Nanobody mutants against a Sphingobacteriales response regulator

A phenylalanine on one of the target's helices offers a broad, water-avoiding ring, with leucines and glutamates nearby. The target is a response regulator transcription factor from Sphingobacteriales, possibly just one domain of it, and the binder is a nanobody.

Target sequence: MVKRILIIEDDPGILELLYFIFETEGYKVDGFLKGKSAADITLLKPDLIILDIRIEGFAQTGDQICADLKAIIPPYNTPVLLLSAEKNLSQLAAACFSDSFLAKPFDLNTLLKRVSELAA

Starting nanobody: EVQLVESGGGLVQAGGSLRLSCAASGRTSGIDIMGWFRQAPGKERTFVARIIPSDGSTYYADSVKGRFTISRDNAKNTVYLQMNSLKPEDTAIYYCAAVVLDPSGFPSLYWGQGTQVTVSS

This is the structural model for those sequences.
Amino acid sequence: MVKRILIIEDDPGILELLYFIFETEGYKVDGFLKGKSAADITLLKPDLIILDIRIEGFAQTGDQICADLKAIIPPYNTPVLLLSAEKNLSQLAAACFSDSFLAKPFDLNTLLKRVSELAA
Amino acid sequence: EVQLVESGGGLVQAGGSLRLSCAASGRTSGIDIMGWFRQAPGKERTFVARIIPSDGSTYYADSVKGRFTISRDNAKNTVYLQMNSLKPEDTAIYYCAAVVLDPSGFPSLYWGQGTQVTVSS
């Protein structure tokens, strides 16, 4: 069964790069330039969620969306990876209980390993 | 910086074959992934096939498995897509793409301009 990765990334170049990388590794990607609420994300039933923190034009940041996903009752277990250039990324990741985080610019092999472990 | 130039597209009857080429030039030493995507009229660009130059491993979309073969020549920096048993639904612009790593392992994506493949029934 093909694993599905949902990505919210408002930089079109980065989203295109991630789409290429993950599809060439056999994942199905649902990529969005615009933000989505936690409720809308869960309806798409992803196996992994990748969120930028800054999302232009959306009311929530990616760490706020992550916090909402982690607050769902009964627990929503799809892992969340924050992917961001924010200098306080590790602090934001801890505060929202993300499953992992990775800084931009990112090492390709590190990204692929992290995603494969999370989506397993 | 890498430039990619596709060639080999054209018009072919269903059941026929075409061979696409993609020649890479420029700073090619960091090429980590090369592959093909295609875009049918009014549709999104979709994955076709890729090859990993370092070990030669390949991966194909289900829609083309058994009909298409991606390969790379011994001189490197050129990949081919052999397309056999072509169907009208294979009609699309075919784009070559490459992921290039800098010395820190940071990826960048480069696209060619595309080559038209038209399969008539």

Numbering runs sequentially along each chain, without an antibody scheme. That ring is the target's Phe20, initially surrounded by the binder's Ile33, Phe37, Ala97, Val99, Leu109 and Trp111. Every structure and binding change here is a computational prediction, unconfirmed by experiment. Each mutant is made from the baseline, the best binder so far.

1. My guess from the prediction is that Y59R, V99W and G105L together weaken binding greatly. No reliable pose emerges. In the baseline, Tyr59 rests on the target's Gly26, Val99 meets its Phe20, and Gly105 forms a backbone hydrogen bond with its Leu108. Larger residues at 99 and 105 may crowd these contacts, but the effects cannot be separated.

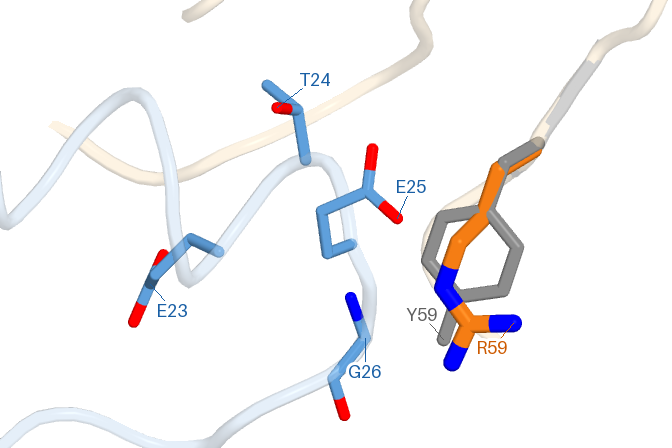
Y59R on the baseline pose near target Glu23 to Gly26, with the old side chain gray, the new orange and the target blue. Throughout, dashed lines are the polar contacts of just the one model drawn; the text goes by what most predictions agree on, which may be fewer bonds.

2. Versus the baseline, the Y59P, A97N, F106V mutant is predicted to bind far worse. Its placement is uncertain. It gives up aromatic rings that lay against the target's Gly26 and its Pro105–Asp107 loop, and puts a polar amide where Ala97 touched the target's Phe20. Each could cost nonpolar packing.

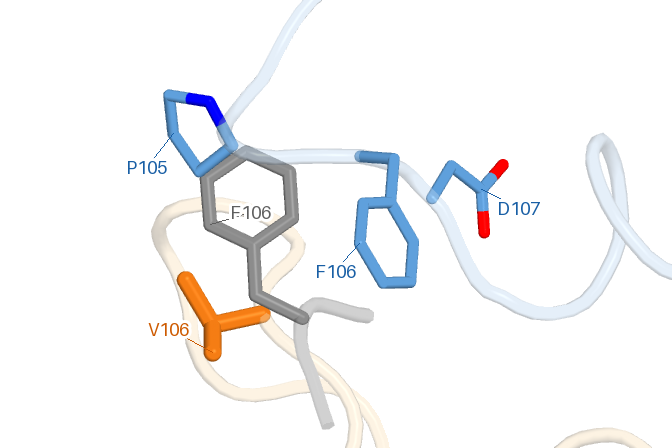
F106V beside target Pro105, Phe106 and Asp107.

3. Once A97M and P107Y are introduced, the binder is modelled as neither much tighter nor much weaker. Tyr107 keeps proline's contacts with the target's Leu17, Phe106 and Leu108, while Met97 leaves the target's Phe20 and only grazes Thr24. Binder Ile33 and Val99 trade Phe20 for Leu108 and Ile21, respectively; Tyr59 gains target Glu25, and Leu101 loses Leu108. Gains and losses seem to cancel, and the baseline stays.

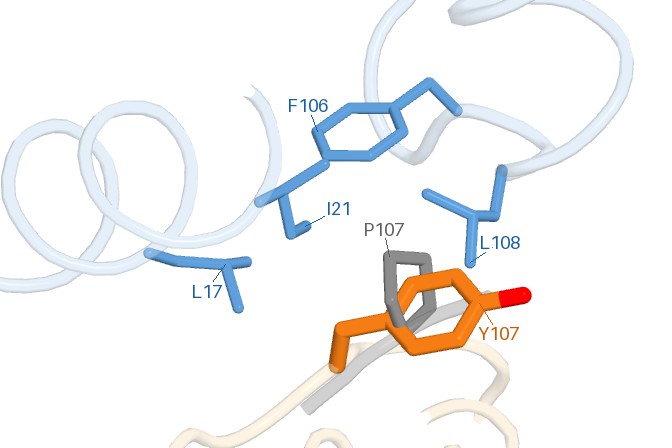
P107Y among target Leu17, Ile21, Phe106 and Leu108.

4. R50Q with Y59D makes the binder bind much worse in the prediction. No dependable complex forms in the model. Arg50 had packed on the target's Thr24 and hydrogen-bonded to its backbone. Glutamine is shorter and neutral, while Asp59 replaces the ring on target Gly26 with a negative charge, plausibly unwelcome near the target's Glu23 and Glu25.

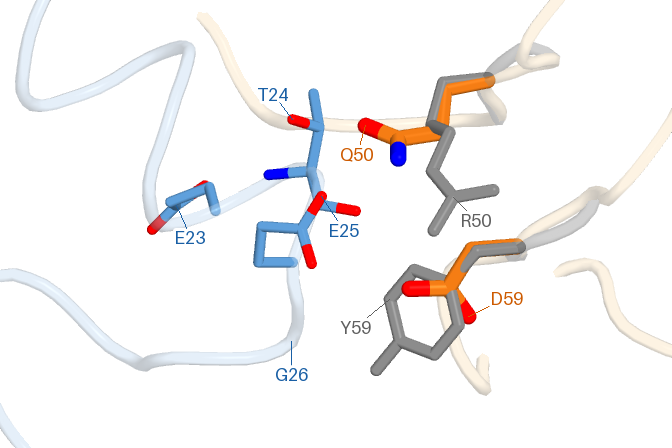
R50Q and Y59D on the baseline pose near target Glu23 to Gly26.

5. I expect Y59R plus L109F to weaken binding sharply. The model cannot place this mutant convincingly. Leu109 had fitted against the target's Glu16, Leu17 and Phe20, where a rigid ring may fit poorly. Losing Tyr59 from target Gly26 could equally be responsible.

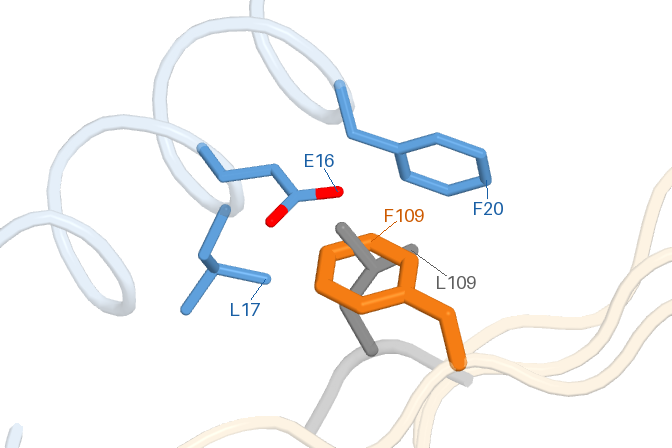
L109F beside target Glu16, Leu17 and Phe20.

6. Against the baseline, the G30S, M34V, S57D mutant is computed to bind better. None of these positions touches the target steadily, before or after, and binder Trp111 actually loses its packing on target Phe20. The contacts do not explain the gain. All three mutations enter the baseline.

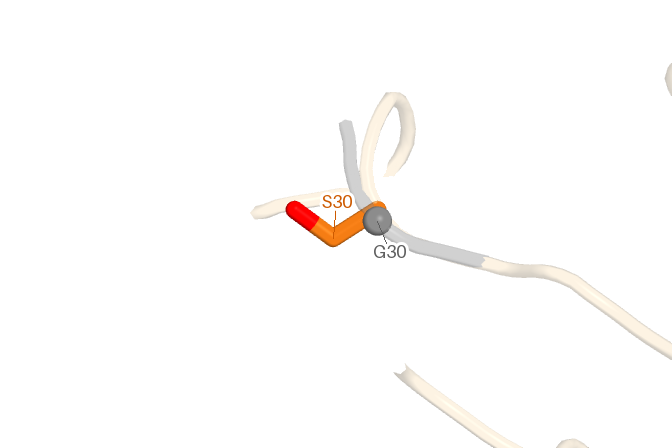
G30S, with no target residue close enough to draw.

7. With I33Y, Y59H and L109T in place, the binder becomes a far weaker one by prediction. It has no trustworthy pose. Ile33 and Leu109 had both touched the target's Phe20; tyrosine may be too large for one place and threonine too small and polar for the other. Histidine also shrinks the ring over target Gly26.

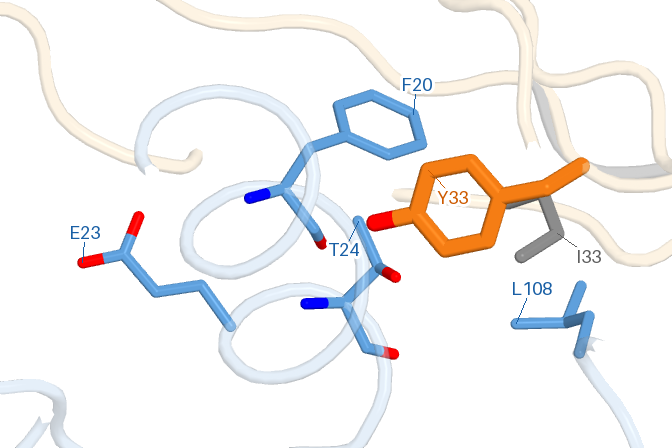
I33Y on the baseline pose near target Phe20, Glu23, Thr24 and Leu108.

8. D32N, R50K and L109R leave the binder with much poorer predicted binding. Its position is unresolved. Asp32 had only brushed the target's Leu108. Lysine keeps Arg50's charge but may miss its hydrogen bond to target Thr24, and Arg109 brings a charge to the greasy surface Leu109 covered on the target's Leu17 and Phe20.

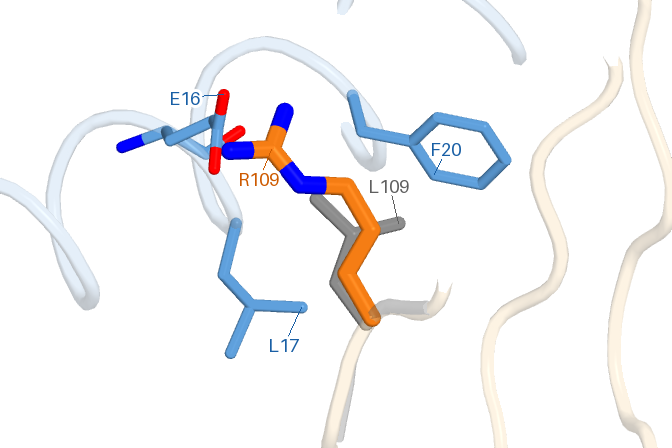
L109R on the baseline pose near target Glu16, Leu17 and Phe20.

9. My reading of the model is that V99L with F106Y strengthens binding. Valine touched the target's Phe20; the longer leucine also reaches Ile21 and Leu108. Tyr106 keeps the old ring's contacts with the target's Pro105, Phe106 and Asp107, and binder Phe47 gains target Glu23. Fuller hydrophobic packing is a plausible cause, though neither mutation is tested alone. Both are carried forward.

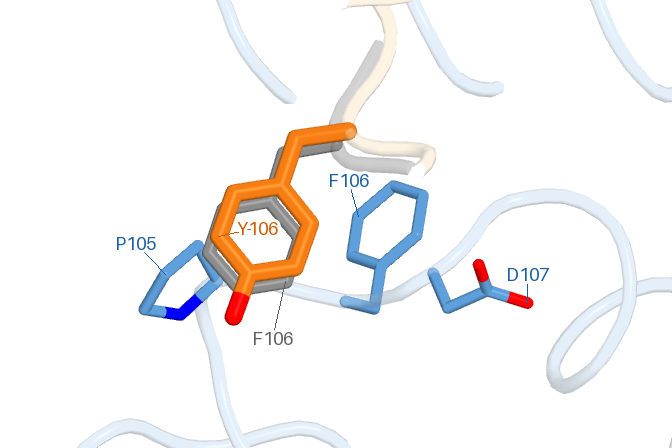
F106Y beside target Pro105, Phe106 and Asp107.

10. Relative to this baseline, the A97L, Y106V, P107K mutant is expected to bind far worse. No credible pose is found. Valine removes the ring from the target's Pro105–Asp107 loop, and lysine carries a charge to where Pro107 met the target's Leu17, Phe106 and Leu108. Leucine adds bulk beside target Phe20, though methionine was tolerated there in mutant 3.

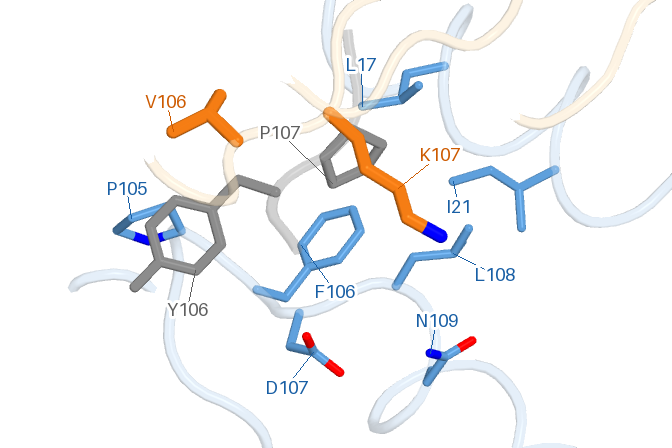
P107K and Y106V on the baseline pose near target Leu17, Ile21 and Pro105 to Asn109.

11. After G35S, L99Y and L109H, the binder is predicted to be much weaker. The model settles on no pose. Gly35 had lain at the edge of the target's Phe20, with both leucines packed against that ring. Polar aromatics may suit this hydrophobic patch less well than flexible leucines do.

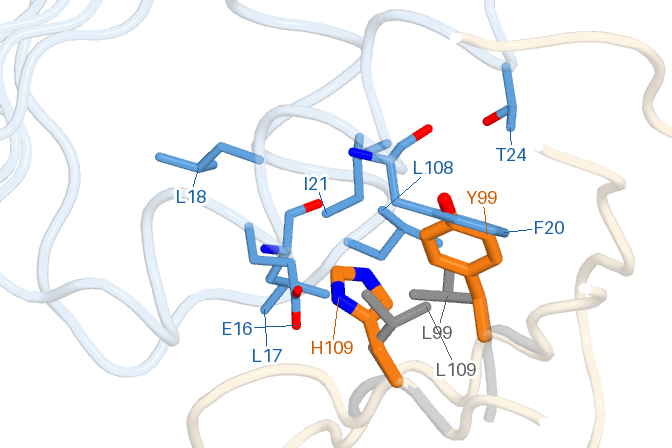
L99Y and L109H on the baseline pose near target Leu17, Phe20, Ile21 and Leu108.

12. I52Y, P53I and S104R make the binder bind better in the model. Ile52 had no steady contact, whereas Tyr52 hydrogen-bonds to the target's Glu25, and binder Arg50 gains a salt bridge to the same glutamate. Position 53 still makes no lasting contact, and Arg104, like serine, only skims target Asp107. The bonds to Glu25 probably help, and all three mutations join the baseline.

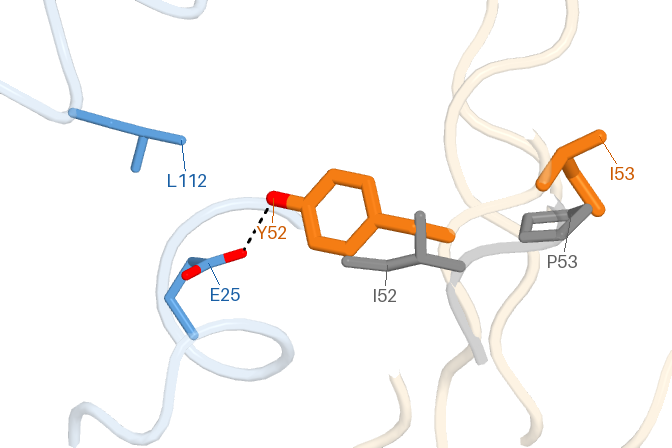
I52Y and P53I near target Glu25 and Leu112.

13. My forecast is that G35K, L99I and Y106N weaken binding severely. The pose becomes unreliable. Lysine puts length and charge where Gly35 grazed the target's Phe20. Isoleucine branches earlier than leucine and may not span the target's Phe20, Ile21 and Leu108, while asparagine offers its Pro105–Asp107 loop no ring.

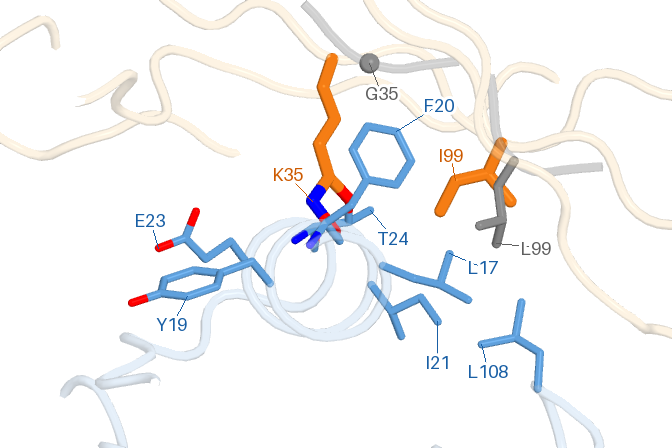
L99I and G35K near target Leu17, Phe20, Ile21 and Leu108.

14. Compared with the baseline, the G35F, Y52G, L109F mutant binds far worse by calculation. It cannot be placed with confidence. Glycine removes Tyr52's hydrogen bond to the target's Glu25, and phenylalanines at 35 and 109 may compete for room around the target's Phe20.

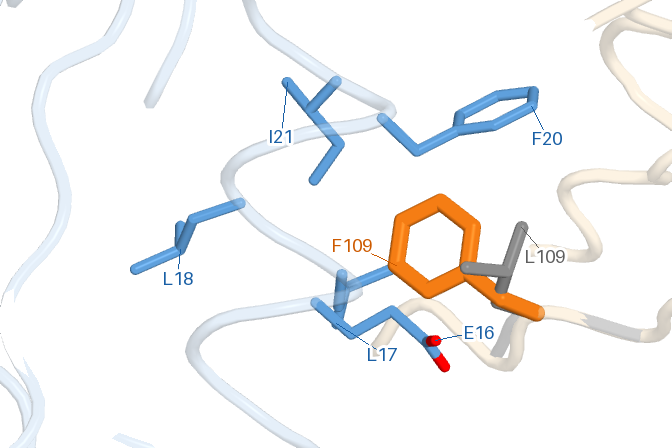
L109F on the baseline pose near target Glu16, Leu17, Phe20 and Ile21.

15. Once G35L, L101Y and L109F are made, the binder is expected to be far weaker. No firm pose results. Leu101 had packed on the target's Leu108, while Gly35 and Leu109 bordered its Phe20. All three side chains grow, so crowding is plausible, although no single mutation can be blamed.

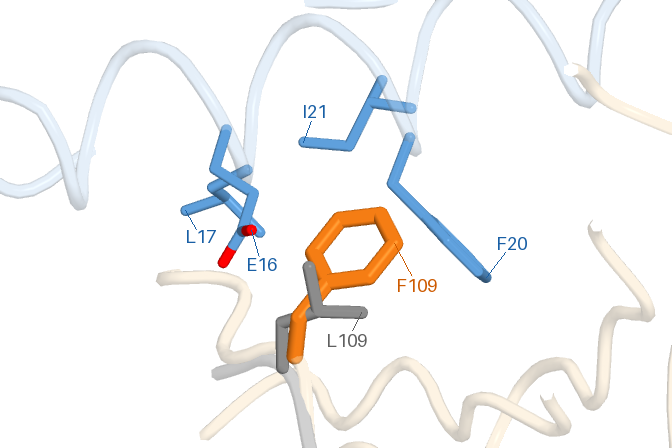
L109F on the baseline pose beside target Glu16, Leu17, Phe20 and Ile21.

The best design is mutant 12, carrying G30S, M34V, I52Y, P53I, S57D, V99L, S104R and F106Y. It is predicted to bind far better than the start, with a confidently modelled interface.

Final nanobody: EVQLVESGGGLVQAGGSLRLSCAASGRTSSIDIVGWFRQAPGKERTFVARIYISDGDTYYADSVKGRFTISRDNAKNTVYLQMNSLKPEDTAIYYCAALVLDPRGYPSLYWGQGTQVTVSS

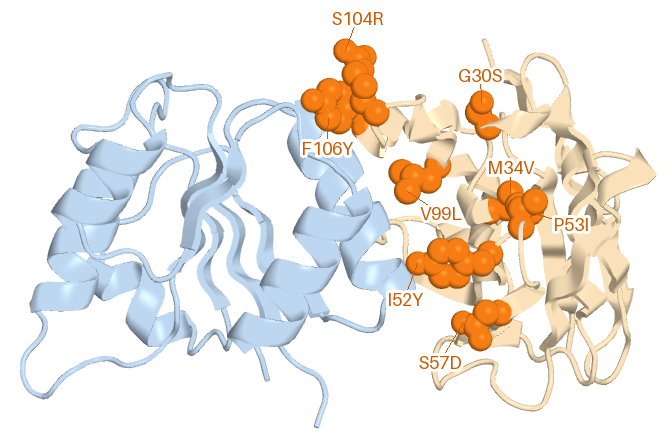
The final complex, with the target pale blue, the binder pale orange and the changed side chains as orange spheres.

The predictions favor a snug, nonpolar cover for the target's Leu17, Phe20, Ile21 and Leu108, supplied by the binder's Ile33, Phe37, Ala97, Leu99, Leu101, Pro107 and Leu109. Along the target's Pro105–Leu108 loop, they favor an aromatic at binder position 106 and Gly105's backbone hydrogen bond.

At the acidic rim, they favor hydrogen-bond donors and positive charge. The binder's Arg50 and Tyr52 engage target Glu25, its Arg45 and Trp111 engage Glu16, and its Phe47 and Tyr59 rest on Thr24 and Gly26, respectively.

They disfavor charge in the hydrophobic patch, loss of the ring at binder position 106, and replacement of the binder's Gly35, Arg50, Tyr59 or Leu109. Every mutation was tested in combination, so these cautions are patterns rather than isolated effects.